# Side chain by side chain: a nanobody against a colicin D domain protein

The target is a colicin D domain-containing protein from Haloferacaceae, possibly just one domain of it: MGDRHRNSGASTPEKFKHASDFGVSGSWNKENKQKFKRALIDHITDSDTIVIDGTYHNKPVIHLFNTVTNNNVITSQSGEFISGWALSEDQKKHITTTGDL

The starting binder is a nanobody (VHH) of 118 residues: EVQLVESGGGLVQAGGSLRLSCAASGSITLSGVSRWYRQAPGKQRELVASIDGGGSTNYVDSVKGRFTISRDNAENTLYLQMNSLKPEDTAVYYCWDLSVSGDQLYYWGQGTQVTVSS

A model of the two together, with the target as the first chain:
Amino acid sequence: MGDRHRNSGASTPEKFKHASDFGVSGSWNKENKQKFKRALIDHITDSDTIVIDGTYHNKPVIHLFNTVTNNNVITSQSGEFISGWALSEDQKKHITTTGDL
Amino acid sequence: EVQLVESGGGLVQAGGSLRLSCAASGSITLSGVSRWYRQAPGKQRELVASIDGGGSTNYVDSVKGRFTISRDNAENTLYLQMNSLKPEDTAVYYCWDLSVSGDQLYYWGQGTQVTVSS
């Protein structure tokens, strides 16, 4: 019986729920967690990803938004992954004008 | 061990110049997006300047024409040349780099104090 609820960082079950937006399908396990981390690295290093200072749930964050895939990665002010998903057109408009989601 | 270490801050008279350096060590390579931020007393941290992987730069309006961001990828060092300094430029200056190591998706430096006196 493994962990019931949490790992720290980007590898928690809750944070994995958006993995399919980054091309990672399947259950939360060691292999798919590593694939999701690789997908996040590829997202961050992609030349179409821009850095947006903004908010998420009224808290200051940095958004790492890819203008081609519409995927956004939300990071804490300490540099840790909070969440990420493929933005709707409305969300894309908000993030690129105000930085707020 | 991963570090961004700023240097070059200090006390300078208005109209003077300073050059800030940010040396990256450990597994960080300054080849993507790098930035300088500053935080004045009682104020929020603000973006000052940014340079991307292709070398394109961007600046907040209050420093355009006075500050220049640059990066030496061979020395793994980010710079901020600050000319025509004003008292309102007084702040702690932080470097920032978009680079992944472990669970961190980017890194902050510890900051260097710049004080501009009249």

Numbering runs sequentially along each chain and follows no antibody scheme. Every structure and binding outcome here comes from computation, with no experimental measurement behind it.

The site on the target includes a helix bearing K37, I41, I44 and T45, strands bearing V51, D53, I62, L64 and T75, and a loop running from Q77 to F81. The binder's CDR3 loop lies across all three elements, while its CDR1 residues V33 and R35 sit by target V51. Each trial makes one replacement in the working design, meaning the best design so far.

## CDR3 at the target's strands and loop

Trial 1 is Y106F, and binding is expected to increase relative to the starting design. The binder's tyrosine rests against target I62, T75, Q77 and G79, and hydrogen-bonds to T75 and the S76 backbone. Phenylalanine gives up those bonds, keeps the packing and adds target S78. A hydroxyl must shed water to enter an interface, and here its bonds may not repay that cost. Y106F is carried forward.

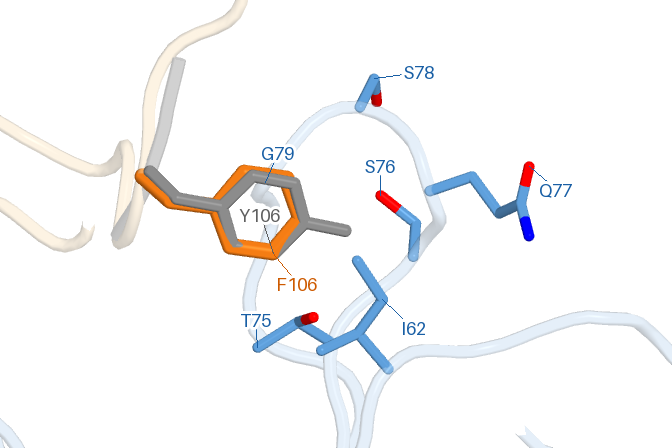
Y106F, with the old side chain in gray, the new one in orange, and target I62, T75 and S76 to G79 in blue. The close-ups each come from a single predicted structure, whose polar contacts are dashed; the text goes by what most predictions agree on, which may be fewer bonds.

In trial 2, the binder with F106N should bind far less avidly than the working design. Asparagine hydrogen-bonds to target T75 and the G79 backbone, but the ring's packing disappears. Polar bonds seem a poor substitute for a broad nonpolar surface here, and F106 stays.

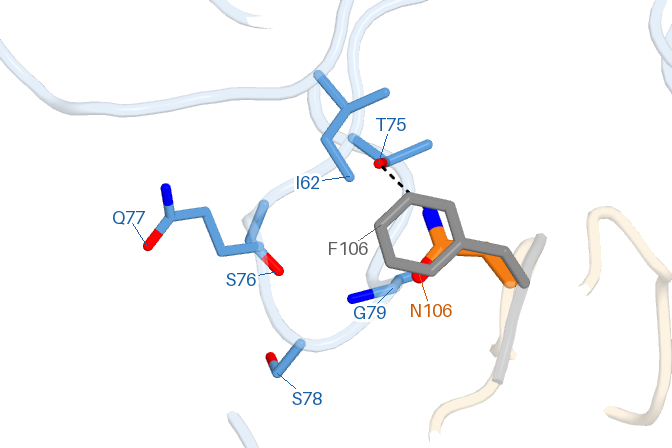
F106N beside target I62, T75 and S76 to G79.

Trial 3 is L105A, and there is reason to expect much weaker binding. The binder's leucine nestles among target I44, T75 and F81. Alanine keeps the backbone hydrogen bond to target G79 but is too short to reach those side chains, which points to lost hydrophobic packing as the cause. L105 stays.

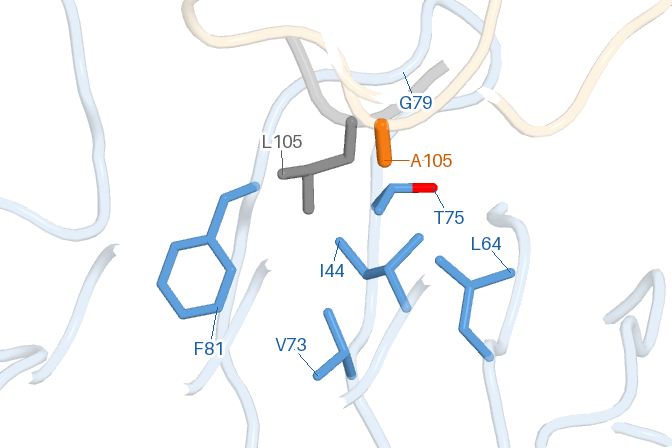
L105A among target I44, L64, V73, T75, G79 and F81.

## CDR1 position 28 and CDR3 position 106

With I28T in trial 4, binding is predicted to increase over the working design. Neither residue at this CDR1 position holds a lasting contact with the target. A hydrogen bond from the binder's G102 backbone to target K37, also seen in the starting design, reappears, but the contacts offer no direct explanation for the gain. I28T is carried forward alongside Y106F.

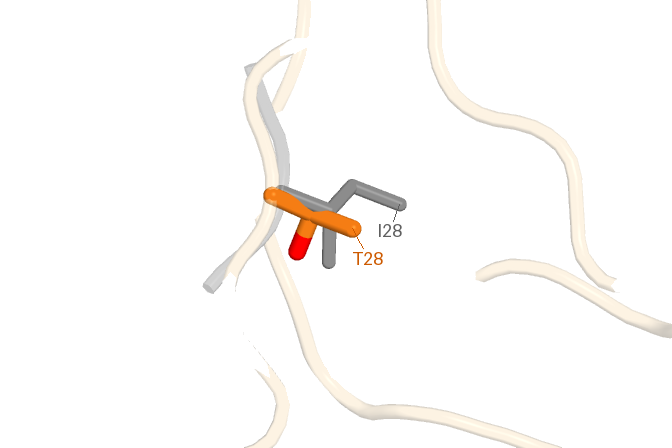
I28T, with no target residue near enough to be drawn.

In trial 5, the binder with F106Y should bind less avidly than the working design. The restored hydroxyl brings back the bonds to target T75 and the S76 backbone, while packing against Q77 and S78 is lost. This agrees with the first trial: added hydrogen bonds need not improve a design. F106 is retained.

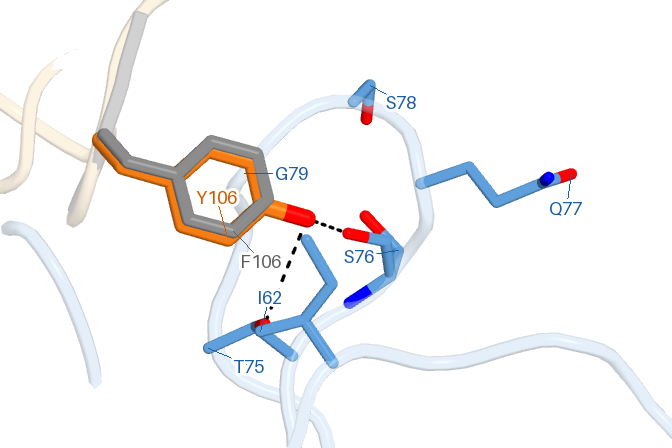
F106Y beside target I62, T75 and S76 to G79.

Trial 6 is F106E, which is expected to make binding much weaker. The variant cannot be placed reliably on the target, so there are no new contacts to read. Plausibly, a carboxylate is unwelcome where the ring covered target I62 and T75. The replacement is dropped.

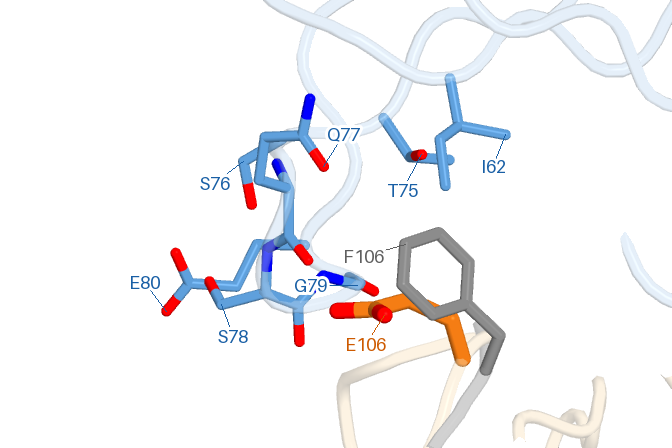
F106E laid onto the earlier design's pose, with target I62 and T75 to E80.

## CDR1 near target V51 and D53

With R35G in trial 7, binding is expected to decrease relative to the working design. The binder's arginine lies against target V51, hydrogen-bonds to its backbone and forms a salt bridge with D53. Glycine makes no lasting contact, and the pose shifts: binder Y37 leaves target D53 for V51, and binder V33 loses V51. The arginine may help position this whole face, and it is kept.

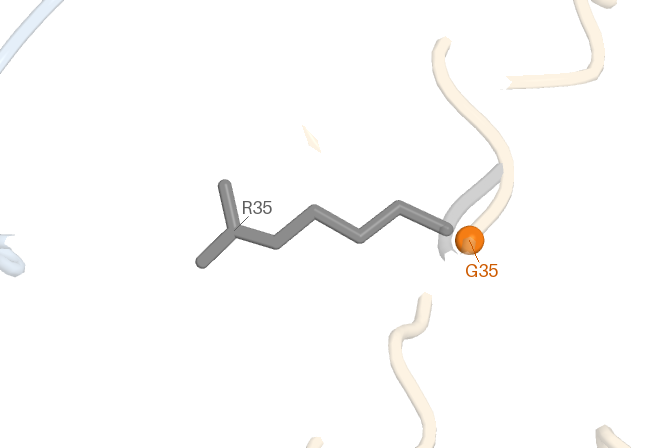
R35G, with the old binder laid onto the new pose and no target residue near enough to be drawn.

In trial 8, the binder with V33E should bind about as avidly as the working design. Valine's contact with target V51 gives way to a glutamate that only grazes T45. In the shifted pose, binder R35 trades target V51 and D53 for a hydrogen bond to the T45 backbone, while binder Y37 and Q39 pick up V51 and D53, respectively. The gains appear to offset the losses, suggesting that the R35 salt bridge is itself replaceable. V33 stays.

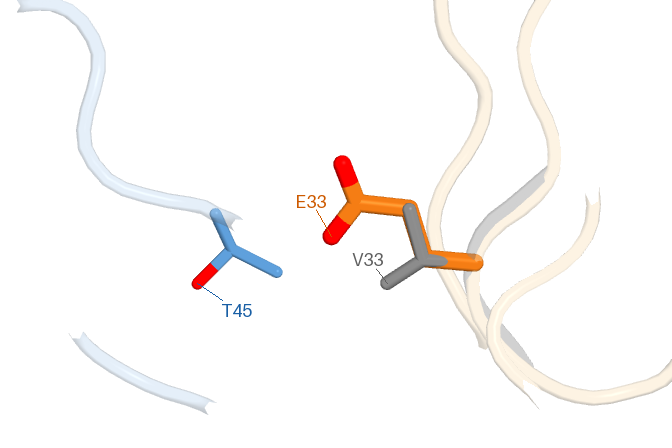
V33E near target T45, with the old binder laid onto the new pose.

## CDR3 position 105

Trial 9 is L105D, and there is reason to expect much weaker binding. Leucine's contacts with target I44, T75, F81 and G79 vanish, and the binder adopts a different pose in which aspartate forms a salt bridge with target K37. Burying a charge among nonpolar side chains is costly, which probably explains the move. L105 remains.

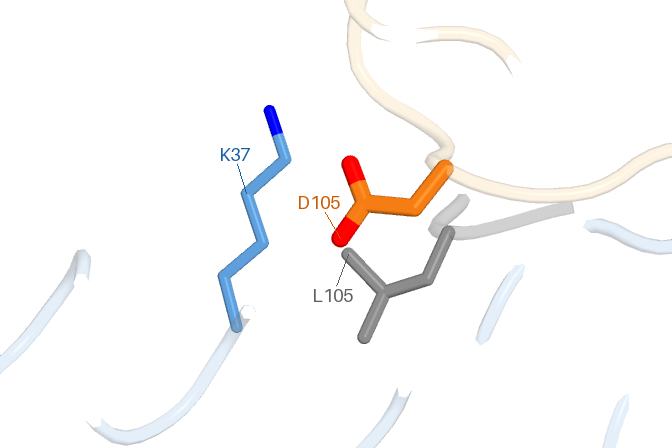
L105D near target K37, with the old binder laid onto the new pose.

With L105R in trial 10, binding is predicted to fall far below that of the working design. The pose is again different, with arginine lying against target E80 and none of leucine's contacts preserved. Since a small residue and both charges fare badly, the pocket seems to need nonpolar bulk. Leucine is kept.

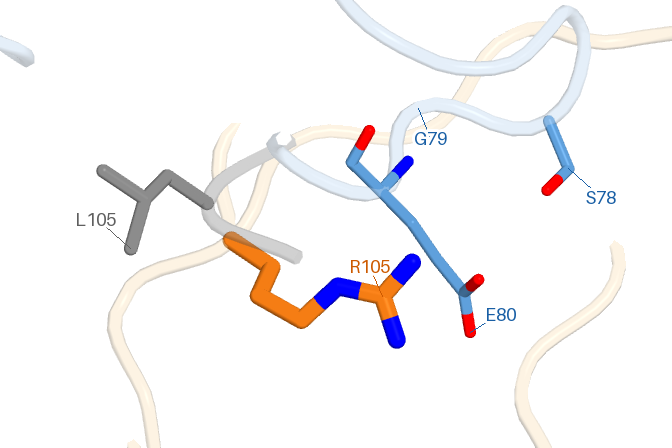
L105R near target S78, G79 and E80, with the old binder laid onto the new pose.

## CDR1 and CDR3 around the target helix

In trial 11, the binder with R35V should bind far less avidly than the working design. Valine loses arginine's hold on target V51 and D53 and merely brushes T45. The pose shifts toward the helix, with binder Y37 exchanging target D53 for the I44 backbone and binder V33 moving to target I41. These new contacts apparently do not compensate, and R35 stays.

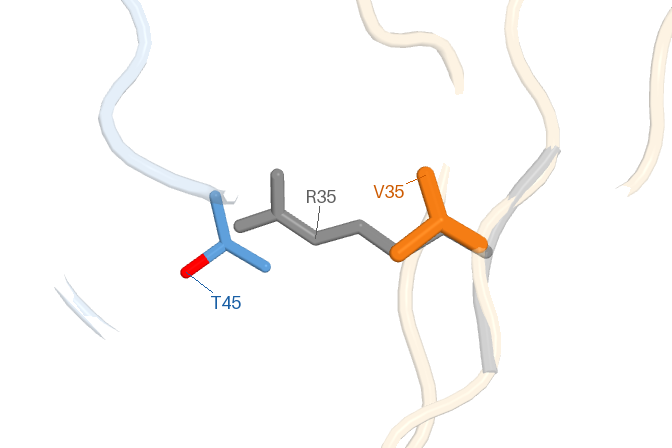
R35V near target T45, with the old binder laid onto the new pose.

Trial 12 is R35L, which is expected to make binding much weaker. Leucine settles against target T45 in a shifted pose, and binder Y37 again loses target D53. Glycine, valine and leucine all lack a side chain able to hydrogen-bond to the target, a likely shared reason for their losses. The contacts do not explain why glycine costs least. R35 is retained.

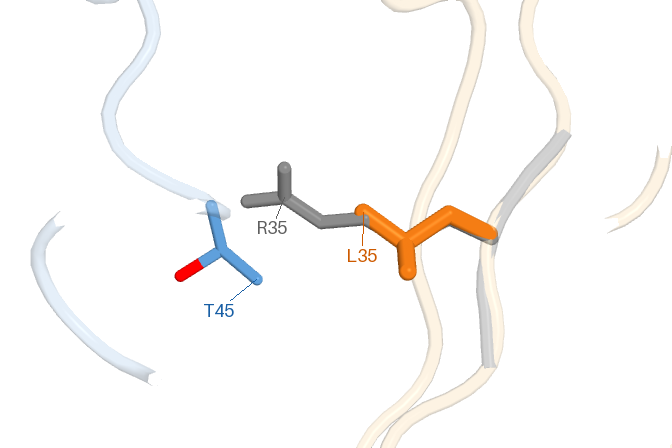
R35L near target T45, with the old binder laid onto the new pose.

With L98Y in trial 13, binding is expected to increase relative to the working design. This CDR3 leucine touches target I44 and L64, whereas tyrosine lies along the helix at I41 and T45. The pose shifts, and binder V33 and R35 leave target V51: V33 now meets target T45, and R35 hydrogen-bonds to the target backbone at I44 and T45. The gain may come from both the broad ring and this reseating of CDR1. L98Y is carried forward with I28T and Y106F.

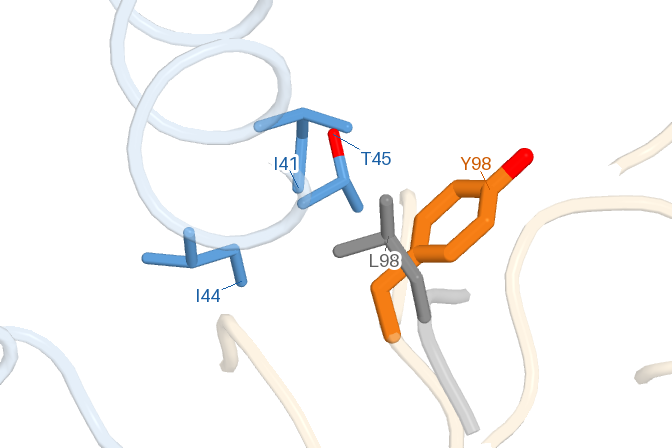
L98Y beside target I41, I44 and T45, with the old binder laid onto the new pose.

## Across the CDR3 and CDR1 face

In trial 14, the binder with F106L should bind less avidly than the working design. In the current pose, phenylalanine contacts target I44, I62, L64, T75 and G79. Leucine gains a backbone hydrogen bond with G79 but loses I62 and T75. Being nonpolar seems insufficient without the ring's reach, so F106 stays.

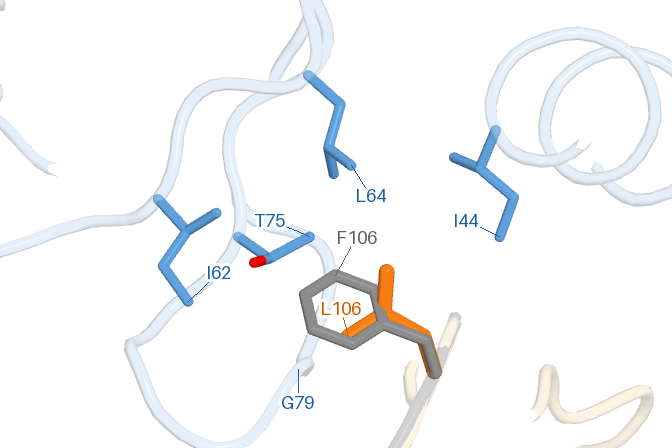
F106L among target I44, I62, L64, T75 and G79.

Trial 15 is V33N, and there is reason to expect weaker binding. Both side chains sit against target T45, so the contacts leave the difference unexplained. One possibility is that the amide loses water without finding a hydrogen-bond partner. V33 is kept.

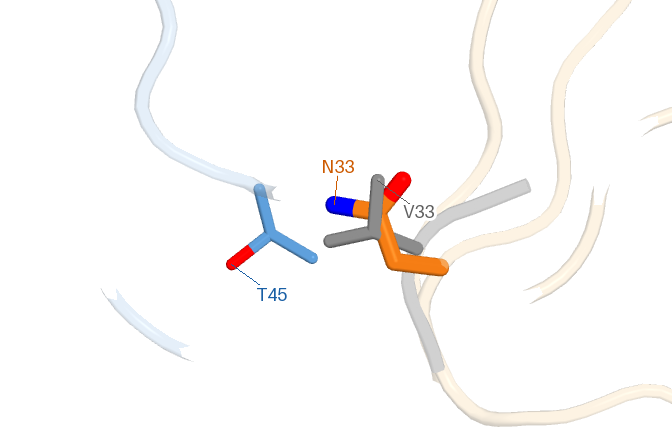
V33N beside target T45.

With D103E in trial 16, binding is expected to stay about level with the working design. This CDR3 aspartate hydrogen-bonds to target S11 and to the backbone at A10, S11 and F81, and forms a salt bridge with K15 despite the nearby like charge of E80. Glutamate keeps all of this except the A10 bond, while binder L105 loses target I44. Either acid apparently serves, and D103 stays.

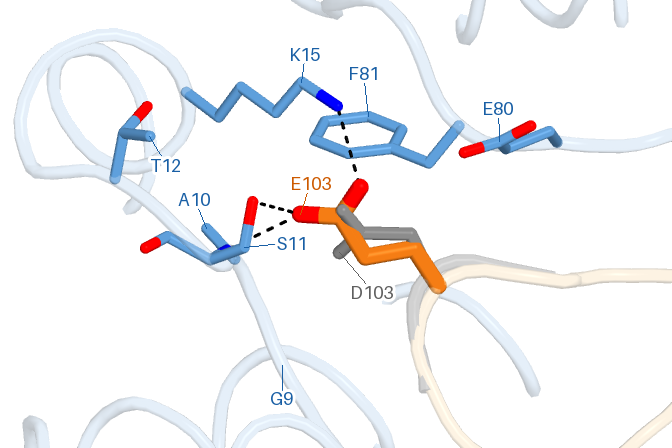
D103E among target G9 to T12, K15, E80 and F81.

In trial 17, the binder with V100Q should bind about as avidly as the working design. The CDR3 valine now only skims target H5 and K37, and glutamine leans against target R4 instead. The position seems to contribute little in this pose. V100 remains.

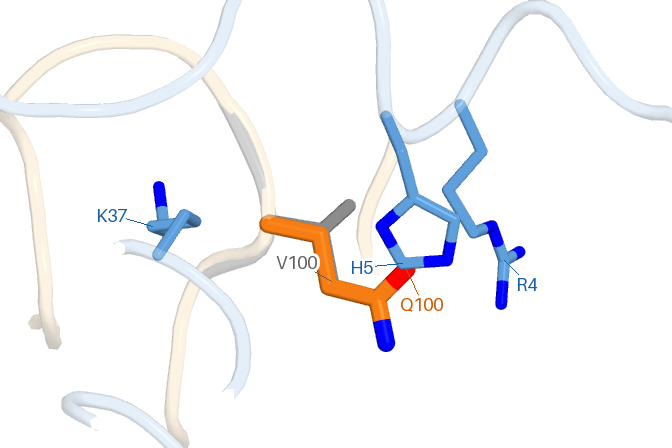
V100Q near target R4, H5 and K37.

Trial 18 is F106W, which is expected to make binding weaker. Tryptophan adds packing against target Q77 and S78 and hydrogen bonds with T75 and the G79 backbone, but loses L64. The larger ring may fit the nonpolar hollow less well, though the contacts alone do not settle this. F106 is retained.

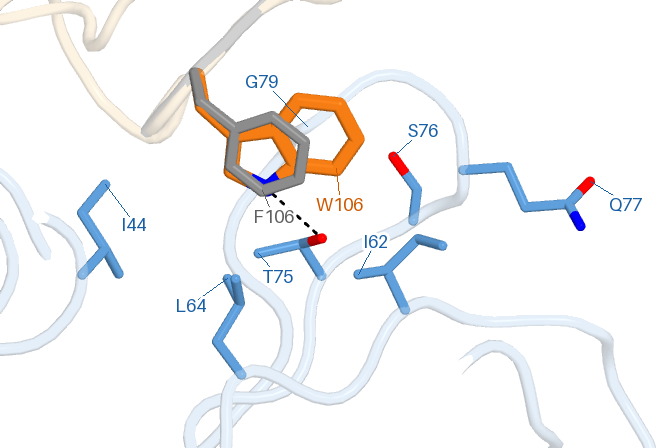
F106W among target I44, I62, L64, T75, S76, Q77 and G79.

## The whole interface

The best design overall carries I28T, L98Y and Y106F: EVQLVESGGGLVQAGGSLRLSCAASGSTTLSGVSRWYRQAPGKQRELVASIDGGGSTNYVDSVKGRFTISRDNAENTLYLQMNSLKPEDTAVYYCWDYSVSGDQLFYWGQGTQVTVSS

It is predicted to bind far better than the starting design, and its interface is modelled with confidence.

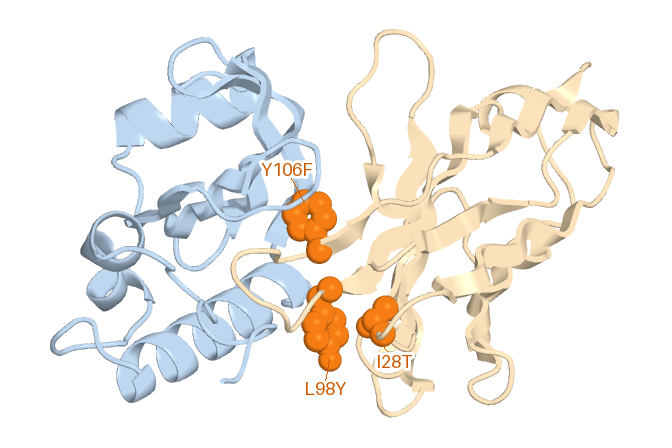
The final complex, with the target in pale blue, the binder in pale orange, and the side chains changed by I28T, L98Y and Y106F as orange spheres.

The predictions favor a binder whose CDR3 covers the largely nonpolar surface around target I44, I62, L64, T75 and F81, using leucine at 105 and phenylalanine at 106. Along the target helix they favor tyrosine at binder position 98 and arginine at 35, which can hydrogen-bond to the target backbone. Threonine at 28 is also favored, for reasons the contacts do not reveal. Binder position 103 accepts either acid opposite target K15, and position 100 accepts valine or glutamine.

The predictions argue most strongly against shrinking or charging binder position 105, placing asparagine or glutamate at 106, and placing valine or leucine at 35. Smaller penalties attach to tyrosine, leucine or tryptophan at 106, glycine at 35 and asparagine at 33. At the center of this site, they favor well-fitted nonpolar side chains over extra hydrogen bonds.